The target is a quercetin dioxygenase-like cupin family protein from Nonomuraea.

Target sequence: MTEHGDIQMLQVDEVEAVEVATGIVRRGLPVTEWARGWMYDFAPGAEWPEVDVHEGEERYYVVSGEFIDNGRRLGPGSYVVFAPGSAHRPRTETGARMLGISILPR

Starting antibody Fv, numbered sequentially along each chain: VH: QVQLVQSGAEVKKPGASVKVSCKAFGYKITAYDMHWVRQAPGQGLEWVGWIGHVGNETKYAQKFQGRVTMTRDTSISTAYMELSRLRSDDTAVYYCARNHYLGERDWLDVWGQGTMVTVSS VL: DIQMTQSPSSVSASVGDRVTIACRASQDIYRFLNWYQQRPGKAPQLLIYAASKLQSGVPSRFSGSGSGTDFTLTINSLQPEDFATYYCQQSLEMPWTFGGGTKLEIK

This is the structural model for those sequences.
């Protein structure tokens, strides 16, 4: 990890994973006053533990596998934007990985 | 069990420095941010600063900027806070606390036991 | 910086009472608010995060509510171990800031 103040670079796979819910592990990515990045891995059958209501905007990109979210099946390459105030509860049948960003409310 | 264990009490003279350690057990400090919070005798909680778990980025409260340095040694699972040019009003219990988060929400879920730093002439 | 104001600064109550503690933010912090309990001589402990979510192991007599600028911690049927100081804390932006605390004392 560099210490160039305004530039942070890393390999996501080198970030420690931590289980944040049953079957869901997170790699926390750099945080700024504006946004936070994250990588989530969902095991087969995993579901976000409750309806997630966003105070800020959230975006995610499906890296692998398939998510089921708000009635849609989302395979690799899917890009999703959740506006502030929106809600969802993502799950997977077979396992999946998403890369995302939470944009803090203003 | 997840635990933060801090170094022992310190007595210092004005103008000296103190370095408080915070050793993590039951988790890897490379997975969570850490905050330092102090509490003067009989007073409330005051945020001192933060060190990020990716790359050692830091932020300090303005009143400590230039006097505090937060570091980590991940090989021994230990975070440090060093406060220099001590004054009598730096007398306080200093806590380390783990920053858990989920999505956009953060909280301090595990606290160290505190380290009393007394600054007296 | 976001200022957090707690009221009352202290309250006397009896075992079995219902107690409410207020916390106000100087600007909209949405639900980025946490509550901590500090027993005498001990480190703070997390009670509630995200305004209303109970930390694992916290008794259900504790509840949190509010959003925006006004928040409340409620303790129903007060127990002897609840006599402590309570702090709210905003996590929207650094520097993170705490309320001044509310000391809950036995009557």
């Amino acid at each position: 990890m560099t210490e160039h103040g305004d530039i942070q670079m890393l390999q996501v796979d080198e970030v420690e994973a931590v289980e944040v819910a049953t079957g869901i592990v997170r790699r926390g990515l750099p945080v700024t006053e504006w946004a936070r990045g994250w990588m989530y891995d969902f095991a087969p059958g995993a579901e976000w533990p409750e309806v997630d209501v966003h105070e800020g905007e959230e975006r995610y990109y499906v890296v692998s596998g398939e998510f089921i979210d708000n009635g849609r099946r989302l395979g690799p390459g899917s890009y999703v934007v959740f506006a502030p105030g929106s809600a969802h509860r993502p799950r997977t049948e077979t396992g999946a990985r998403m890369l995302g960003i939470s944009i803090l409310p203003r | 069990q997840v635990q933060l264990v801090q170094s022992g009490a310190e007595v210092k003279k004005p103008g000296a420095s103190v370095k408080v350690s915070c050793k993590a057990f039951g988790y890897k400090i490379t997975a969570y941010d850490m905050h330092w919070v102090r509490q003067a005798p009989g007073q409330g909680l005051e945020w001192v600063g933060w060190i990020g778990h990716v790359g050692n980025e830091t932020k300090y409260a303005q009143k400590f900027q230039g006097r505090v340095t937060m570091t980590r040694d991940t090989s021994i699972s230990t975070a440090y806070m060093e406060l220099s040019r001590l004054r009598s009003d730096d007398t306080a219990v200093y806590y380390c606390a783990r920053n858990h988060y989920l999505g956009e929400r953060d909280w301090l879920d595990v606290w160290g036991q505190g380290t009393m730093v007394t600054v007296s002439s | 910086d976001i200022q957090m104001t707690q009221s009352p600064s202290s309250v006397s109550a009896s075992v079995g009472d219902r107690v409410t503690i207020a916390c106000r933010a100087s600007q909209d912090i949405y639900r980025f608010l946490n509550w901590y309990q500090q027993r005498p001589g001990k480190a703070p402990q997390l009670l509630i995060y995200a305004a209303s979510k109970l930390q694992s192991g916290v008794p259900s007599r504790f509840s949190g509510s509010g959003s925006g600028t006004d928040f409340t911690l409620t303790i129903n049927s007060l127990q002897p171990e609840d006599f402590a100081t309570y702090y709210c804390q905003q996590s929207l932006e650094m520097p993170w800031t705490f309320g001044g605390g509310t000391k809950l004392e036995i009557k």

All structures and binding effects here are computed rather than measured, so they may be mistaken.

## Variant 1: Around target E55

The edits are heavy-chain E104->N + light-chain R31->Y. E104 hydrogen-bonds to the backbone of target E55 and G56, R31 forms a salt bridge with E55, and both rest against that glutamate.

In this mutant, predicted target binding is greatly diminished, so the starting design remains the incumbent. No reliable pose emerges. Disturbing two contacts with target E55 at once may be the problem, but neither edit can be singled out.

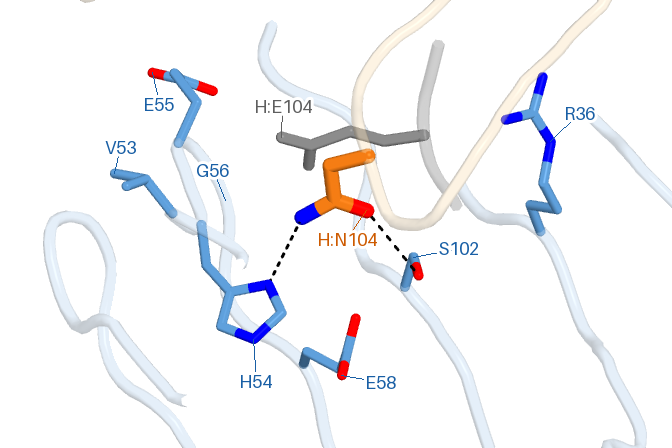
Heavy-chain E104->N near target R36, E55 and G56, with the old side chain gray, the new one orange and target residues blue. In every panel, a dashed line is a polar contact in that particular model; a bond that most other predictions lack is treated as absent in the text.

## Variant 2: One methyl group

Heavy-chain T30->S trims a residue that only grazes target E16.

The thing to know about T30->S is that it leaves the predicted interaction about where it was. Serine settles against E16, while heavy-chain E57 loses its hydrogen bond to target Q8. These small changes may cancel, and the edit is not kept.

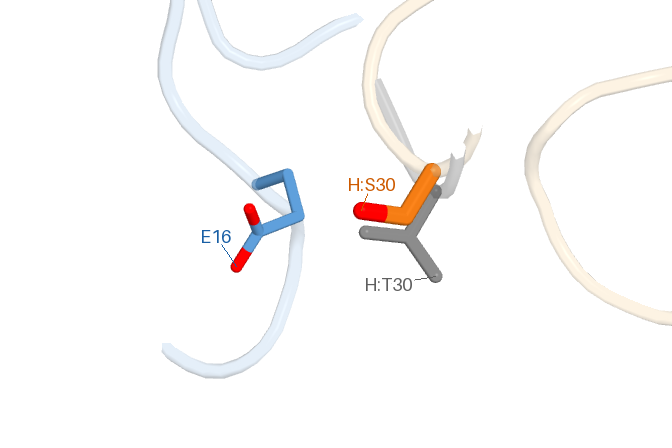
Heavy-chain T30->S beside target E16.

## Variant 3: An amide and an indole

Next comes heavy-chain E57->N + Y101->W. E57 hydrogen-bonds to target Q8. Y101, in CDR-H3, lies against target R26 and R36 and hydrogen-bonds to R26 through both backbone and side chain.

This variant is predicted to bind the target more tightly than the incumbent, and both edits carry forward. N57 keeps the Q8 bond. W101 gives up the side-chain hydrogen bond but retains the other contacts and reaches target G28 and W38. The larger ring plausibly covers this patch better, though N57 may also contribute.

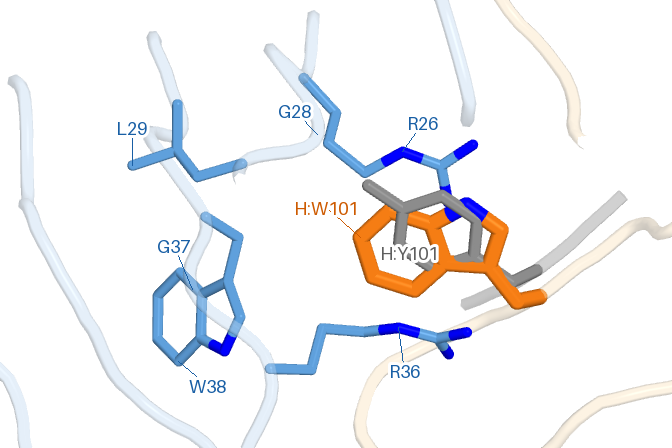
Heavy-chain Y101->W among target R26, G28, R36 and W38.

## Variant 4: An acid by the arginines

Heavy-chain V54->L + W101->E replaces a valine that brushes target L10, G28 and P30, along with the tryptophan spanning target R26, G28, R36 and W38.

The double mutation severely compromises predicted affinity and is dropped. L54 contacts target M1, V15, L29 and P30. E101 forms salt bridges with both arginines but leaves G28 and W38. Burying a charge costs hydration, so those bridges may not repay the lost ring. The leucine could also be responsible.

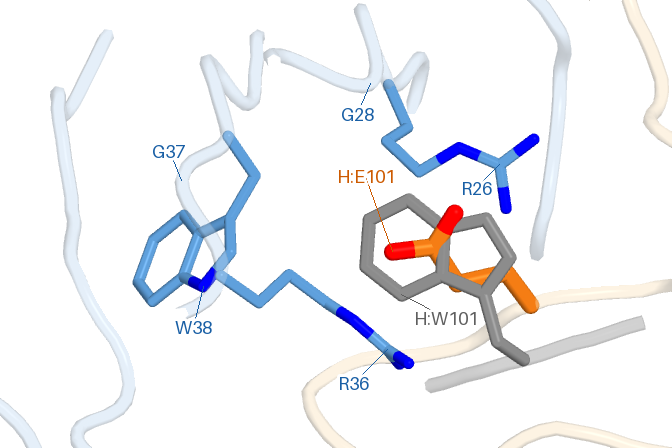
Heavy-chain W101->E with target R26, G28, R36 and W38.

## Variant 5: Branching and flexibility

Heavy-chain L102->I + D106->G alters two CDR-H3 residues. L102 sits against target V20 and W48, and D106 pairs with the charge of target R36.

Introduce these edits and what you get is a steep decline in predicted binding, so the incumbent stays. The complex cannot be modelled with confidence. Isoleucine branches closer to the backbone, and glycine removes a charge while adding flexibility, so either might unsettle the loop.

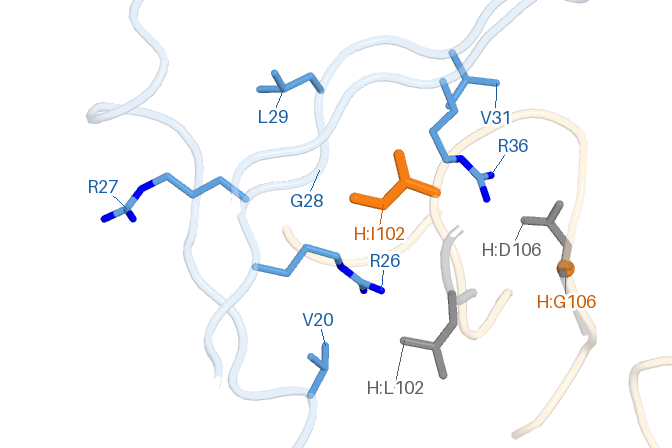
Heavy-chain L102->I + D106->G, laid onto the incumbent's pose, near target V20, R26 and R36.

## Variant 6: Two charges in CDR-H3

Heavy-chain R105->F + D106->Q neutralizes two neighbours. R105 forms a salt bridge with target D52 and hydrogen-bonds to the backbone of target V53, while D106 bridges to target R36.

Our model estimates that the pair hardly changes binding, and it is not adopted. F105 leans on target E55, Q106 hydrogen-bonds to R36, and light-chain R31 takes over the bond to V53. These replacements appear to make up for the two salt bridges.

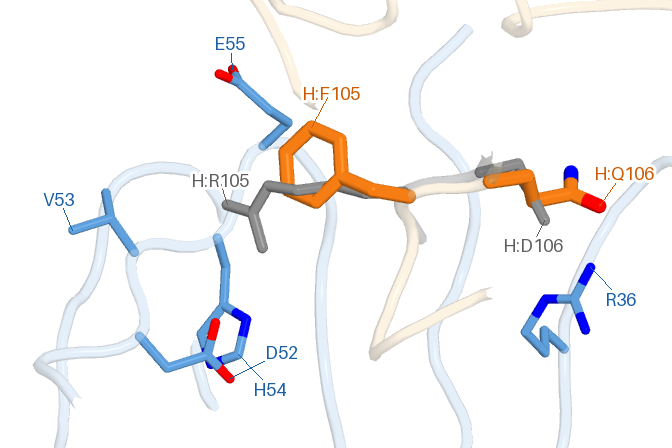
Heavy-chain R105->F + D106->Q with target R36, D52, V53 and E55.

## Variant 7: Moving bulk along the loop

The edits are heavy-chain W101->D + G103->L. W101 covers the patch around target R26 and W38, and the G103 backbone hydrogen-bonds to target R36.

Predicted target binding is diminished in this mutant, which is set aside. D101 forms a salt bridge with R26 and a hydrogen bond with W38, while L103 meets target W38, Y40, W48 and D52. However, heavy-chain E104 loses contacts along target H54 to G56. The new bulk may shift the loop, and the missing ring may also matter.

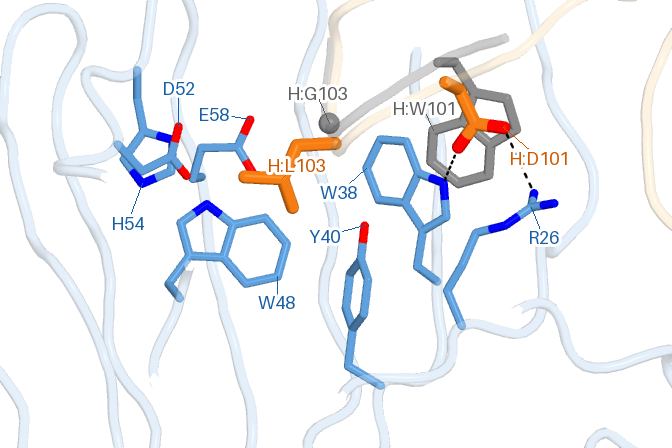
Heavy-chain W101->D + G103->L among target R26, W38, Y40, W48 and D52.

## Variant 8: Aspartate with another partner

Heavy-chain W101->D + E104->L again takes the ring off the target's R26 patch, and also replaces the glutamate that contacts target H54, E55 and G56.

The thing to know about this pair is that it leaves the computed interaction roughly unchanged. The incumbent stays. D101 bridges to R26, and L104 finds a different surface on target R36, W38 and S102. Leucine may be replacing some of the tryptophan's packing, which would explain why an acid at heavy-chain 101 is tolerated here.

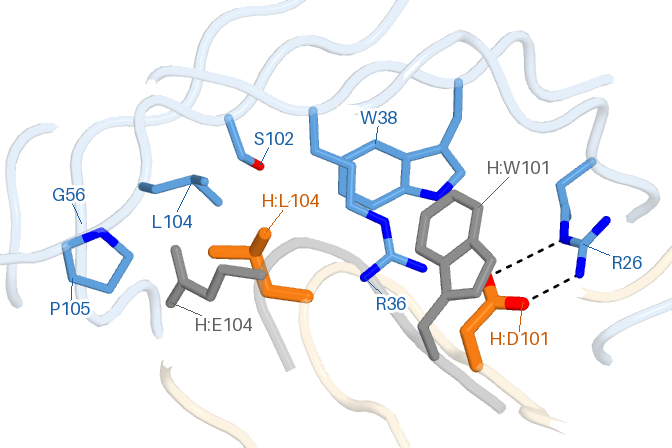
Heavy-chain W101->D + E104->L with target R26, R36, W38 and S102.

## Variant 9: Lysine to arginine

Light-chain K53->R changes the CDR-L2 residue that forms a salt bridge with target E50.

The modelled complex binds about as tightly as the incumbent's, and the edit is not retained. Arginine keeps the bridge and adds some packing against E50. Either positive side chain seems to serve.

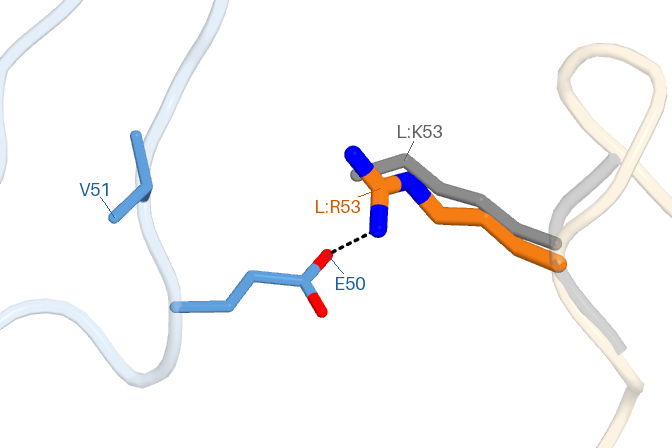
Light-chain K53->R beside target E50 and V51.

## Variant 10: Serine and methionine

In heavy-chain T30->S + G52->M, the threonine only skims target E16, and the CDR-H2 glycine has no consistent target contact.

The double mutation boosts predicted affinity, and this variant becomes the incumbent. S30 hydrogen-bonds to E16, M52 lies across target P30 and V31, and heavy-chain V54 gains contact with target L10 and V15. Since T30->S alone is neutral in the starting design, the likelier source is methionine, whose flexible nonpolar chain suits this hydrophobic patch.

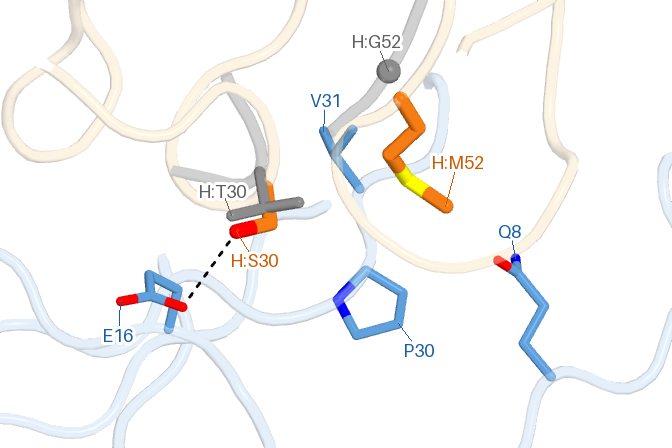
Heavy-chain T30->S + G52->M with target Q8, E16, P30 and V31.

## Variant 11: An edit on each chain

Here the pair is heavy-chain Y32->S + light-chain K53->R. Y32 rests on target V18, and K53 pairs with target E50.

Introduce both and what you get is a decline in expected binding, so neither is kept. R53 preserves the salt bridge, but S32 makes no lasting contact, and heavy-chain S30 loses its hydrogen bond to target E16. With K53->R neutral by itself earlier, the missing tyrosine ring is the probable cause.

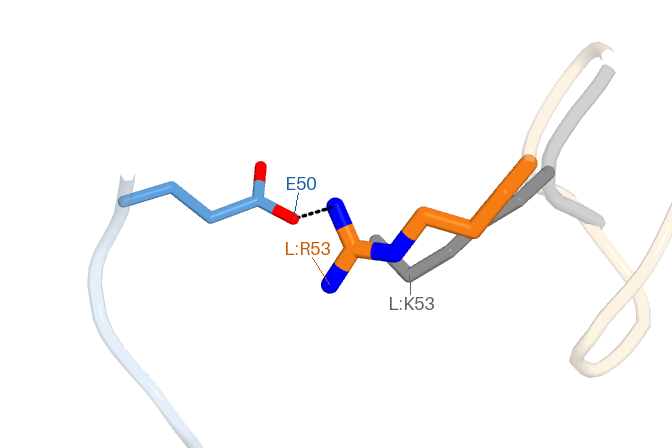
Light-chain K53->R next to target E50.

## Variant 12: Two lysines

The edits are heavy-chain R105->K + light-chain F32->K. R105 holds target D52 and the V53 backbone, while F32 presses against target E55 and P105.

Our model estimates that these edits sharply diminish binding, and the incumbent stands. Both lysines make only glancing contact, and hydrogen bonds to target R36 and R106 disappear elsewhere. Positive charge alone seems insufficient for this acidic area. Variant 6 tolerates losing R105, which casts suspicion on F32->K, although that variant has replacement contacts that this one lacks.

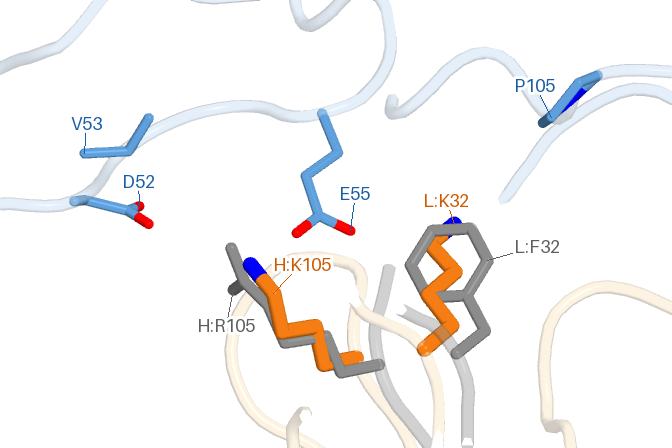
Heavy-chain R105->K + light-chain F32->K near target D52, V53, E55 and P105.

## Variant 13: An acid in CDR-L1

Light-chain Y30->D replaces a tyrosine that touches target E55, P105 and R106 and hydrogen-bonds to the R106 backbone.

For this mutant, computed target binding is diminished, so tyrosine stays. D30 scarcely reaches E55, and light-chain R31 and K53 lose their salt bridges, although heavy-chain R105 gains one with E55. Aspartate is probably too short to replace the ring, and its charge may be unwelcome beside a glutamate.

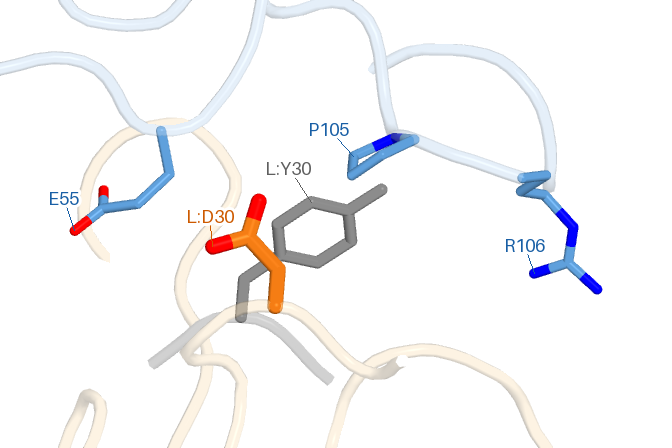
Light-chain Y30->D with target E55, P105 and R106.

## Variant 14: Histidine to asparagine

Heavy-chain H100->N changes a CDR-H3 residue with no stable contact on the target.

The thing to know about H100->N is that it strengthens the predicted interaction, so it joins the incumbent. N100 only brushes target R26. Light-chain R31 regains its packing against target E55, while heavy-chain E104 loses its bond to target G56. These contacts do not readily explain the gain, though a smaller residue might help the loop settle.

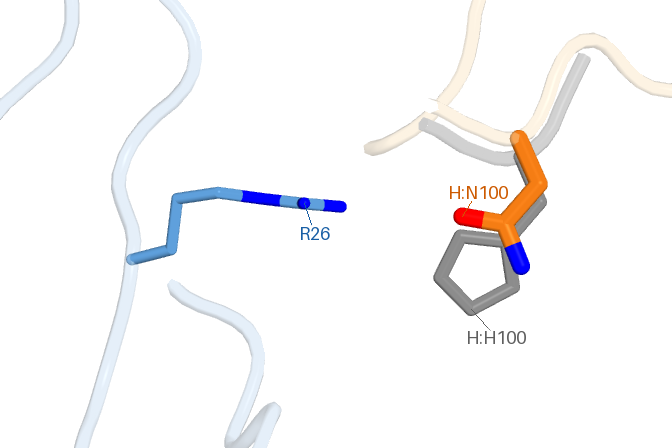
Heavy-chain H100->N near target R26.

## Variant 15: Two rings in CDR-H3

Heavy-chain W101->Y + E104->H changes the tryptophan on target R26, G28, R36 and W38, and the glutamate that touches target E55 and bonds to its backbone.

The resulting complex is predicted to bind less tightly than the incumbent's, and the edits are discarded. Y101 recovers its side-chain bond to R26 but loses G28 and W38. H104 contacts target G56 and S102 through L104, bonding to the backbone of target E57 and I103. The smaller ring at heavy-chain 101 may be the cost, consistent with variant 3, but histidine's share is unknown.

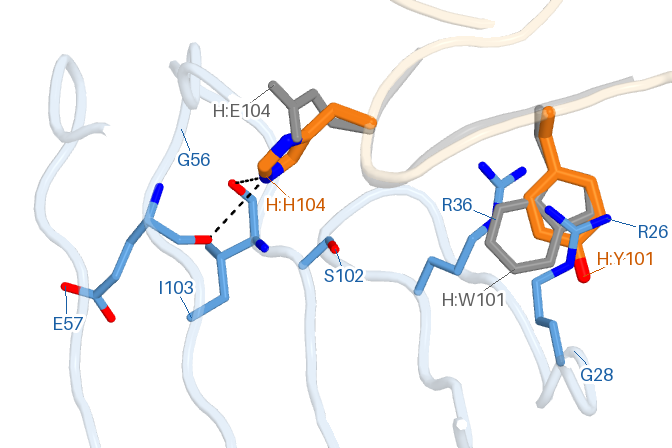
Heavy-chain W101->Y + E104->H among target R26, R36, G56, E57, S102 and I103.

## Variant 16: Valine to isoleucine

Heavy-chain V54->I enlarges a side chain nestled against target L10, V15 and P30.

The mutation spares predicted affinity without improving it, so valine remains. I54 keeps P30 and trades L10 and V15 for target L29, apparently an even exchange of hydrophobic contacts.

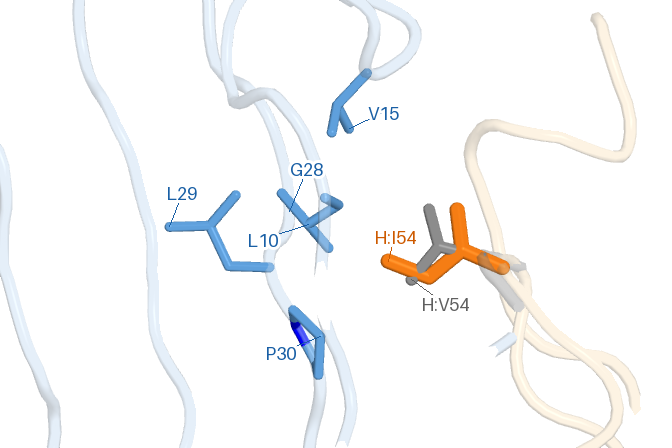
Heavy-chain V54->I with target L10, V15, L29 and P30.

## What the predictions favor

The best design carries heavy-chain T30->S + G52->M + E57->N + H100->N + Y101->W, with the light chain unchanged. It is predicted to bind far better than the start.

Final sequence: VH: QVQLVQSGAEVKKPGASVKVSCKAFGYKISAYDMHWVRQAPGQGLEWVGWIMHVGNNTKYAQKFQGRVTMTRDTSISTAYMELSRLRSDDTAVYYCARNNWLGERDWLDVWGQGTMVTVSS VL: DIQMTQSPSSVSASVGDRVTIACRASQDIYRFLNWYQQRPGKAPQLLIYAASKLQSGVPSRFSGSGSGTDFTLTINSLQPEDFATYYCQQSLEMPWTFGGGTKLEIK

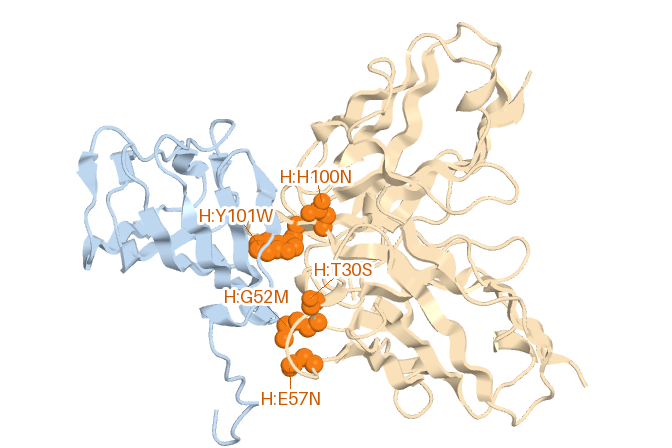
The whole final complex, with the target pale blue, the binder pale orange and side chains that differ from the start as orange spheres.

The predictions favor broad aromatic and nonpolar contacts. In the heavy chain, that means tryptophan at 101 over target R26, G28, R36 and W38, methionine at 52 on target P30 and V31, and tyrosine at 32 on target V18. Valine or isoleucine suits heavy-chain 54. Light-chain Y30 and F32 supply rings for the surface around target E55 and P105. Several of these preferences rest on paired edits and remain inferences.

Polar positions allow some choice. Light-chain 53 takes either lysine or arginine opposite target E50, and heavy-chain R105 and D106 can give way together to residues that make replacement contacts. Asparagine is favored over histidine at heavy-chain 100, for unclear reasons.

The computed results argue against trading interface rings for small or charged side chains unless something else restores the packing, even when new salt bridges form. They also favor keeping heavy-chain L102 and G103, and avoiding the joint loss of heavy-chain E104 and light-chain R31 beside target E55.